Biochemist: The target is a cupin type-2 domain-containing protein from Oscillatoriophycideae.

Target sequence: MSQFFPNYELVQLGSGIELKVFNCQDTIFQFASVEPNAQLESHQHRESQLGMILNGSLVMDLNGNKTLMQPLSHVYVAESNLLHGASNPLPQMTTSFDLKRITDDSETSILKLLPDEDTITNLPCQSVTGTWFKISIIKIPSGCPIPSHQSEQAEIGFILNGELQITIDNEEQCLNSDQIYYAPSQVLHQGNNLSNQEIYLIKILI

Starting minibinder sequence: DFENRPPFDRHLLKVLKRVAKADPKATDEIEEEGIKLLASLLKKNKSTWQIYRAFKKFFEEHGLSTALVGQLAV

In silico complex, binder last:
Amino acid sequence: MSQFFPNYELVQLGSGIELKVFNCQDTIFQFASVEPNAQLESHQHRESQLGMILNGSLVMDLNGNKTLMQPLSHVYVAESNLLHGASNPLPQMTTSFDLKRITDDSETSILKLLPDEDTITNLPCQSVTGTWFKISIIKIPSGCPIPSHQSEQAEIGFILNGELQITIDNEEQCLNSDQIYYAPSQVLHQGNNLSNQEIYLIKILI
Amino acid sequence: DFENRPPFDRHLLKVLKRVAKADPKATDEIEEEGIKLLASLLKKNKSTWQIYRAFKKFFEEHGLSTALVGQLAV
């Protein structure tokens, strides 16, 4: 796989937690699968970290402040060196993503996504902007293009369902929900939902 | 010298010792080598992922199980 469509490495944590880890230059992105009642012991690192629940629920522990996180509604942010952990209180699997990156300035918070409009597609979305990121959840109708664009921020994206055609520079892939794309800073990219159903795209600007 | 390092560095040392202790083939000499490797990586400001990758290789080279090395990746 190219740098625009990285493969993941499976990482088992040994306590009912599995990570699919993608290396996007200076950024680590991961999908997490957390079995019922599994716990991630508090830990810390130099990277700032953010994440969102995709299915299920997770109790996030940010330096002892515990919050039950619901799917697709909030982003947690753990600043550099903040102790953080998690647990799945449900009798079912919880899935999430997390992203780690060295940042100069960040604050620990839990941020709510709010109604917005995506400036590339002009589609309604939900989004939130932090000190070093913007995250949008965009509903892409059947047959709808994502116009060619680039930005100073790098972009990581993935879909919750269906398929999405993405072209980055001269490389093209049709992605499913287990894959991501990485468009580096100032690299042109575009997409298209060529399927017959609407899909949900999560787009992360960093 | 880990006593003069951030709590993150001491936490990583604790995790490394726990993971190594889970494998009965991890000798004191291998543990000492691992601690030196960790100190070197931290001195070079390696990321959490880079540290994980280095220790996955280190455990493989010494014939140790890598089943729990993922705990260094969080």
């Amino acid at each position: 796989m190219s740098q625009f469509f990285p493969n993941y490495e499976l990482v088992q944590l040994g306590s009912g937690i599995e990570l699919k880890v993608f290396n996007c230059q200076d950024t680590i992105f991961q999908f997490a699968s957390v079995e019922p009642n599994a716990q991630l012991e508090s830990h810390q690192h130099r990277e700032s970290q953010l994440g969102m629940i995709l299915n299920g629920s997770l109790v996030m522990d940010l330096n002892g402040n515990k919050t039950l996180m619901q799917p697709l509604s909030h982003v947690y942010v753990a600043e550099s060196n903040l102790l953080h952990g998690a647990s799945n209180p449900l009798p079912q699997m919880t899935t999430s993503f997390d992203l780690k990156r060295i940042t100069d300035d960040s604050e620990t918070s839990i941020l709510k996504l709010l109604p917005d409009e995506d400036t590339i597609t002009n589609l309604p979305c939900q989004s939130v902007t932090g000190t070093w990121f913007k995250i949008s959840i965009i509903k892409i109708p059947s047959g709808c293009p994502i116009p060619s664009h680039q930005s100073e921020q790098a972009e990581i994206g993935f879909i919750l369902n269906g398929e999405l055609q993405i072209t980055i520079d001269n490389e093209e892939q049709c992605l499913n929900s287990d894959q991501i794309y990485y468009a580096p800073s100032q690299v042109l990219h575009q997409g298209n939902n060529l399927s017959n159903q609407e899909i949900y795209l999560i787009k992360i600007l960093i | 010298d880990f006593e003069n390092r951030p709590p993150f560095d001491r936490h990583l040392l604790k995790v490394l010792k726990r993971v190594a202790k889970a494998d009965p083939k991890a000798t004191d000499e291998i543990e000492e080598e691992g601690i030196k490797l960790l100190a070197s990586l931290l001195k070079k400001n390696k990321s959490t992922w880079q540290i994980y990758r280095a220790f996955k290789k280190f455990f493989e080279e010494h014939g140790l199980s890598t089943a729990l090395v993922g705990q260094l990746a969080v």

Structural biologist: Every structure and change in binding here is predicted rather than measured.

Biochemist: What does G70K do as the first step?

Structural biologist: Gly70, in the binder's fourth helix, grazes the target's Val11, Gln12 and Leu13. With lysine, predicted affinity falls. The binder cannot be placed reliably, so I can only infer that a long side chain lacks room.

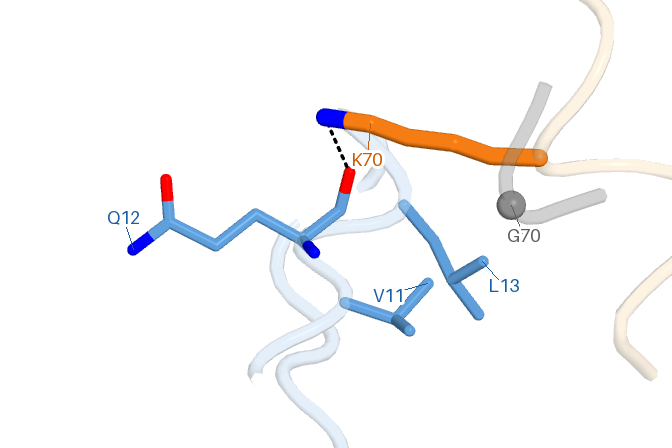
G70K beside target Val11, Gln12 and Leu13, with the old residue gray, the new one orange and target residues blue. Only one of the repeated predictions is pictured each time, with dashes for its possible hydrogen bonds; the text goes by what most predictions agree on, which may be fewer bonds.

Biochemist: And Y52D?

Structural biologist: Tyr52, in the binder's third helix, hydrogen-bonds to target Glu9 and rests against Val11. The replacement is computed to be unfavorable, with no dependable geometry. Aspartate probably sacrifices ring packing while bringing negative charge toward Glu9.

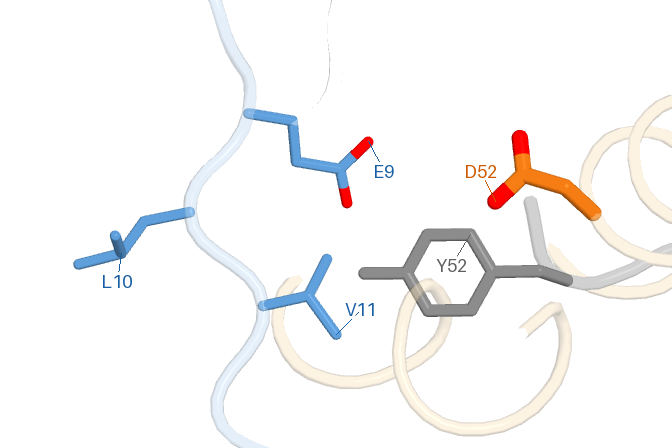
Y52D with target Glu9, Leu10 and Val11.

Biochemist: What about S47Y?

Structural biologist: Ser47 sits in a binder loop, just brushing target Glu47. The modelled interaction gets weaker. The new contacts are uncertain, but the ring may be too bulky here.

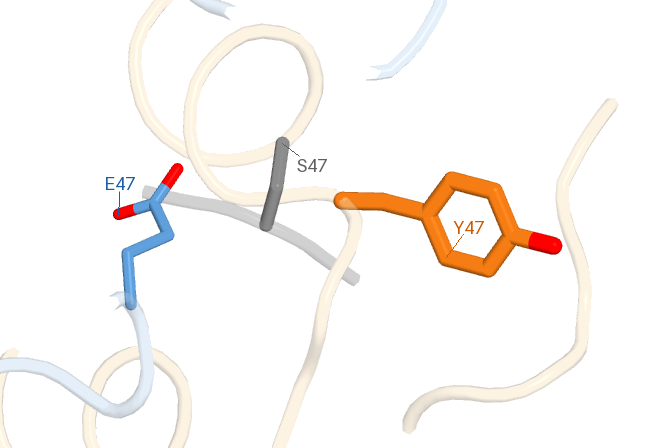
S47Y near target Glu47.

Biochemist: How does F8D/Y52W compare?

Structural biologist: Phe8, in the binder's first helix, lies against target Gln44 and Arg46, while Tyr52 meets target Glu9 and Val11. The pair is predicted to be harmful. No trustworthy arrangement emerges, and neither replacement can be blamed alone.

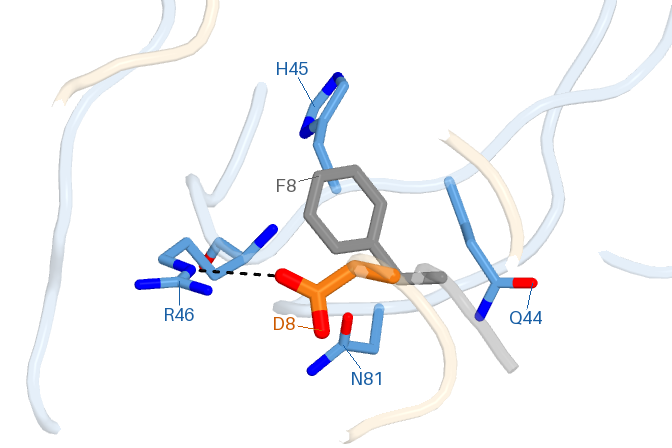
F8D with target Gln44, His45, Arg46 and Asn81.

Biochemist: And P7E, next door?

Structural biologist: The binder's Pro7 makes glancing contact with target Gln44. Predicted affinity is about unchanged, so the starting design remains the running best. Glutamate packs against Gln44, apparently adding little.

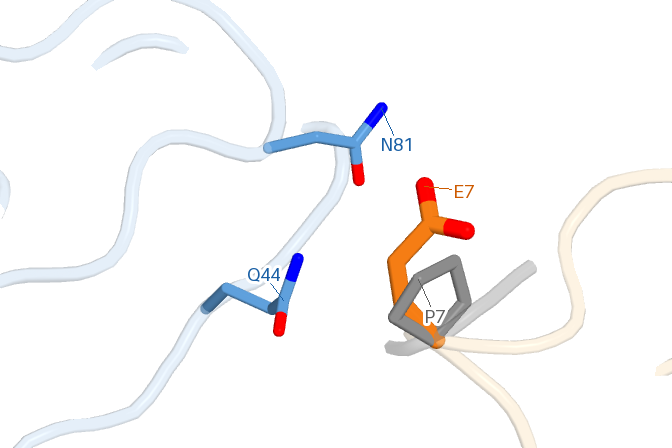
P7E beside target Gln44 and Asn81.

Biochemist: What happens with H11N?

Structural biologist: His11, also in the binder's first helix, leans on target His43. The replacement is predicted to be harmless, but is not kept. Asparagine makes no lasting contact, suggesting that this packing is dispensable.

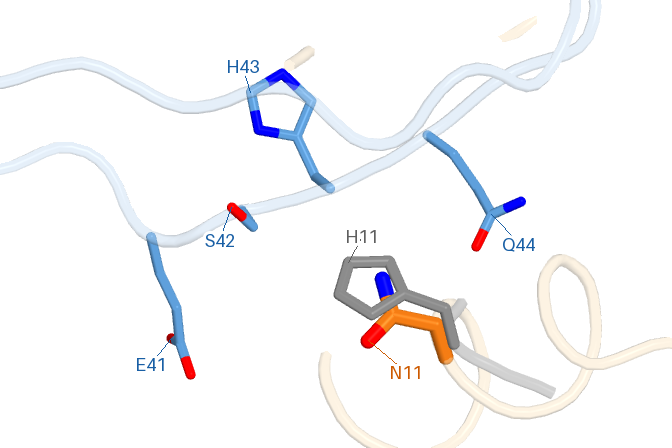
H11N with target Glu41, Ser42, His43 and Gln44.

Biochemist: How about S47N?

Structural biologist: This is again the loop serine that skims target Glu47. Predicted affinity rises, making this the running best. Asn47 settles against target Ile28, and the binder's Trp49 gains contact with target Asn23. Asparagine may reach farther than serine without the bulk of tyrosine.

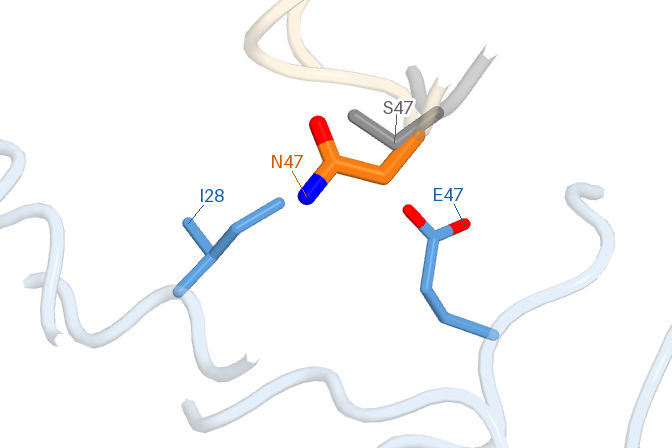
S47N with target Ile28 and Glu47.

Biochemist: With Asn47 in place, what does F8G do?

Structural biologist: In this background, the binder's Phe8 rests on target His45 and Arg46. The modelled interaction gets much stronger, and F8G is carried forward. The Gly8 backbone hydrogen-bonds to target Asn81, binder Pro7 packs against that same residue, and binder Asp9 forms a salt bridge with target Arg46. Removing the ring plausibly lets this segment settle closer, outweighing possible repulsion as binder Arg5 approaches Arg46. The earlier aspartate would not free as much room, though it came with another replacement.

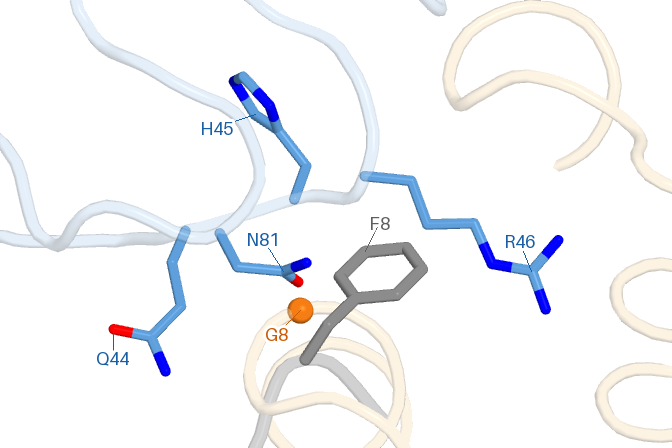
F8G with target Gln44, His45, Arg46 and Asn81.

Biochemist: And V74A?

Structural biologist: Val74, at the binder's tip, touches target Leu13, Leu40 and His43. The step is computed to be neutral, so valine stays. Alanine keeps Leu13 and His43, loses Leu40 and makes a backbone hydrogen bond to target Lys100, while binder Thr48 loses its own bond to that lysine. These changes may cancel.

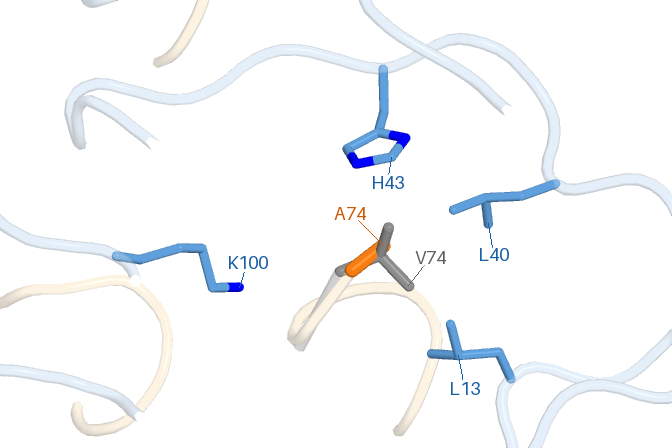
V74A among target Leu13, Leu40, His43 and Lys100.

Biochemist: What comes of L12K/R53K?

Structural biologist: The binder's Leu12, in the first helix, has no persistent target contact, and its Arg53, in the third, forms a salt bridge with target Glu9. The pair is computed to be favorable and joins the running best. Lys53 keeps the bridge and also packs against Glu9, while Lys12 grazes target His45. Binder Thr48 loses packing with target His45 and Glu47 and its bond to Lys100. Lysine may fit Glu9 better, but this step does not separate the two replacements.

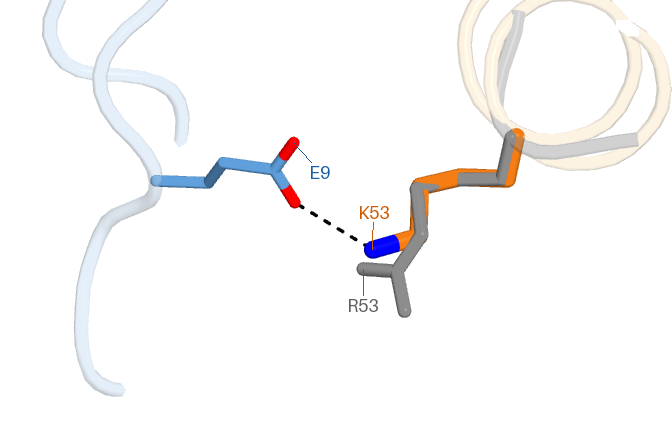
R53K beside target Glu9.

Biochemist: Then what about L42V/K53R?

Structural biologist: Leu42, in the binder's second helix, holds target Arg46 through packing and a backbone hydrogen bond, and Lys53 pairs with target Glu9. Predicted affinity hardly moves, and the running best stands. Val42 only skims Arg46, binder Asp9 loses its salt bridge, and Arg53 still bridges to Glu9. Either positive residue seems workable at 53. The contacts do not explain why the losses cost so little.

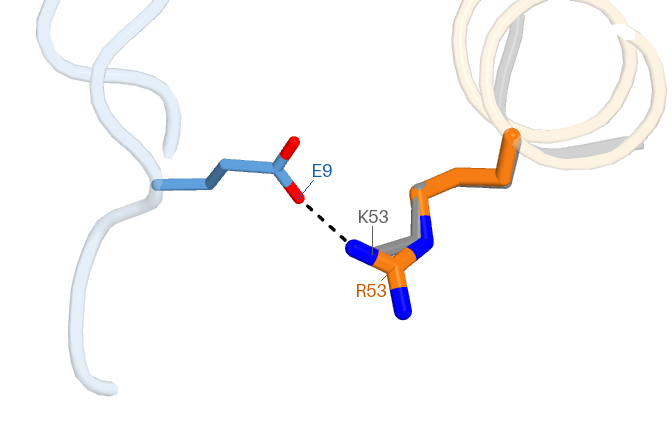
K53R beside target Glu9.

Biochemist: How does H11Y fare?

Structural biologist: Binder His11 now lies against target His43 and Gln44. The modelled interaction is about as strong as before, so histidine remains. Tyrosine keeps both contacts and hydrogen-bonds to target Glu41 and the Ser42 backbone, while binder Pro7 gains packing with Gln44. Perhaps the new bonds merely replace bonds to water.

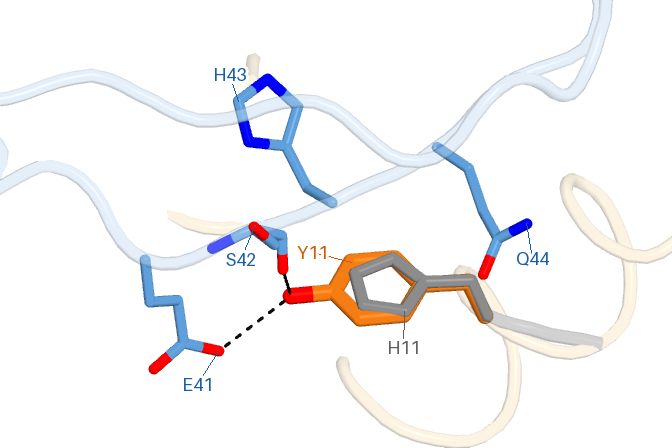
H11Y with target Glu41, Ser42, His43 and Gln44.

Biochemist: And W49L?

Structural biologist: Trp49, in the binder's third helix, spans Glu9, Val11, Val21, Asn23 and Ile28 on the target's strands. Predicted affinity falls sharply, and the binder has no reliable placement. Leucine is hydrophobic too, but probably too small to cover that patch.

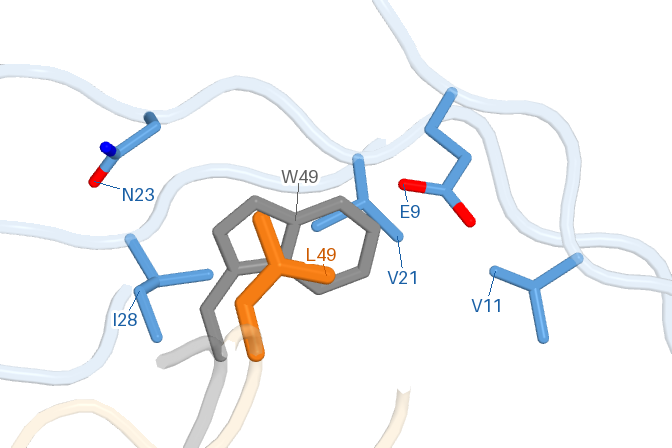
W49L with target Glu9, Val11, Val21, Asn23 and Ile28.

Biochemist: What of the combination L42I/W49L?

Structural biologist: Binder Leu42 contacts target Arg46, and Trp49 covers that same patch. This variant is far less likely to bind than the running best, by the model. Its contacts cannot be assigned with confidence. Losing tryptophan is probably explanation enough, leaving isoleucine's own effect unknown.

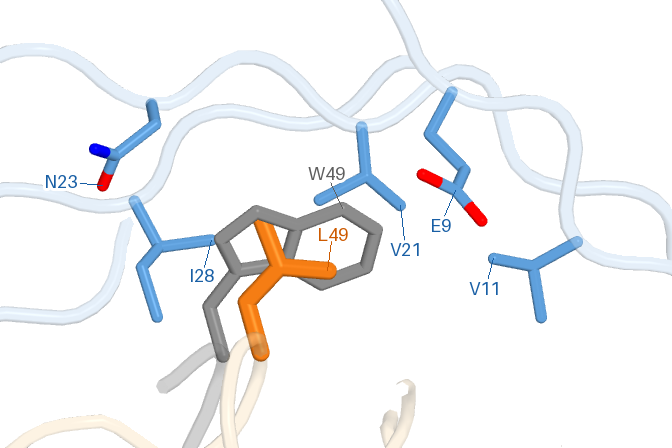
W49L, from L42I/W49L, with target Glu9, Val11, Val21, Asn23 and Ile28.

Biochemist: And H11I/N45W?

Structural biologist: Binder His11 touches target His43 and Gln44, while Asn45, in a binder loop, hydrogen-bonds to target Arg46. Together the replacements are predicted to be harmful. Ile11 retains only Gln44, which binder Pro7 now also packs against. Trp45 lies against target Arg46 and Ile102 without the hydrogen bond. Losing that bond may matter, since position 11 tolerates other residues, but neither replacement is isolated.

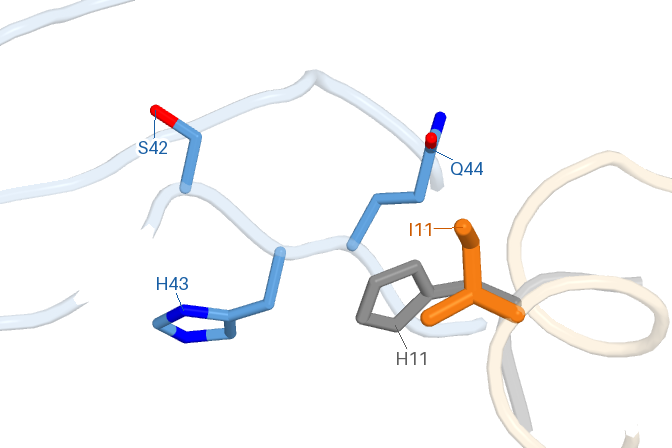
H11I with target Ser42, His43 and Gln44.

Biochemist: Which design ranks highest overall?

Structural biologist: The one carrying F8G/L12K/S47N/R53K, with a confidently modelled interface and a predicted interaction much stronger than the start's.

Its sequence: DFENRPPGDRHKLKVLKRVAKADPKATDEIEEEGIKLLASLLKKNKNTWQIYKAFKKFFEEHGLSTALVGQLAV

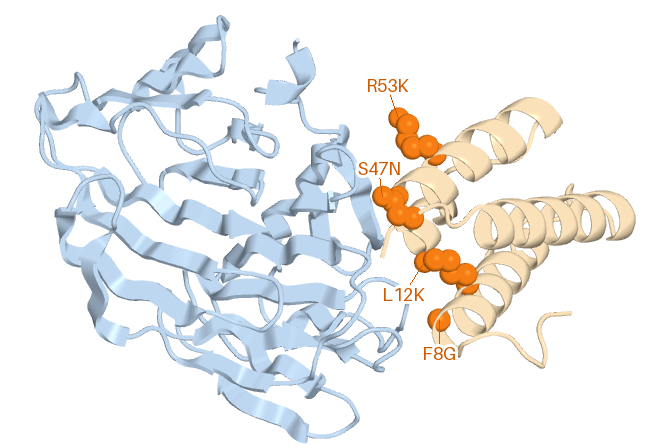
The final complex, with the target pale blue, the binder pale orange and side chains that differ from the start as orange spheres.

Biochemist: So what does this target want from a binder?

Structural biologist: The predictions favor a third helix that lays Trp49 across the target's strands around Val11, Val21 and Ile28, and meets target Glu9 with Tyr52 and positive side chains at 53 and 56. They favor glycine at binder position 8, letting the backbone reach target Asn81, and a modest asparagine at 47 against Ile28.

The modelled interface also pairs binder Arg18 with target Glu41, Thr48 with Glu47, and Ala73 with Lys100, though no step varies these. Binder Asp9, Leu42 and Asn45 surround target Arg46, while binder positions 11 and 74 look more forgiving.

Above all, the predictions argue against shrinking Trp49 to leucine. They also disfavor aspartate at binder position 52, tyrosine at 47 and lysine at 70.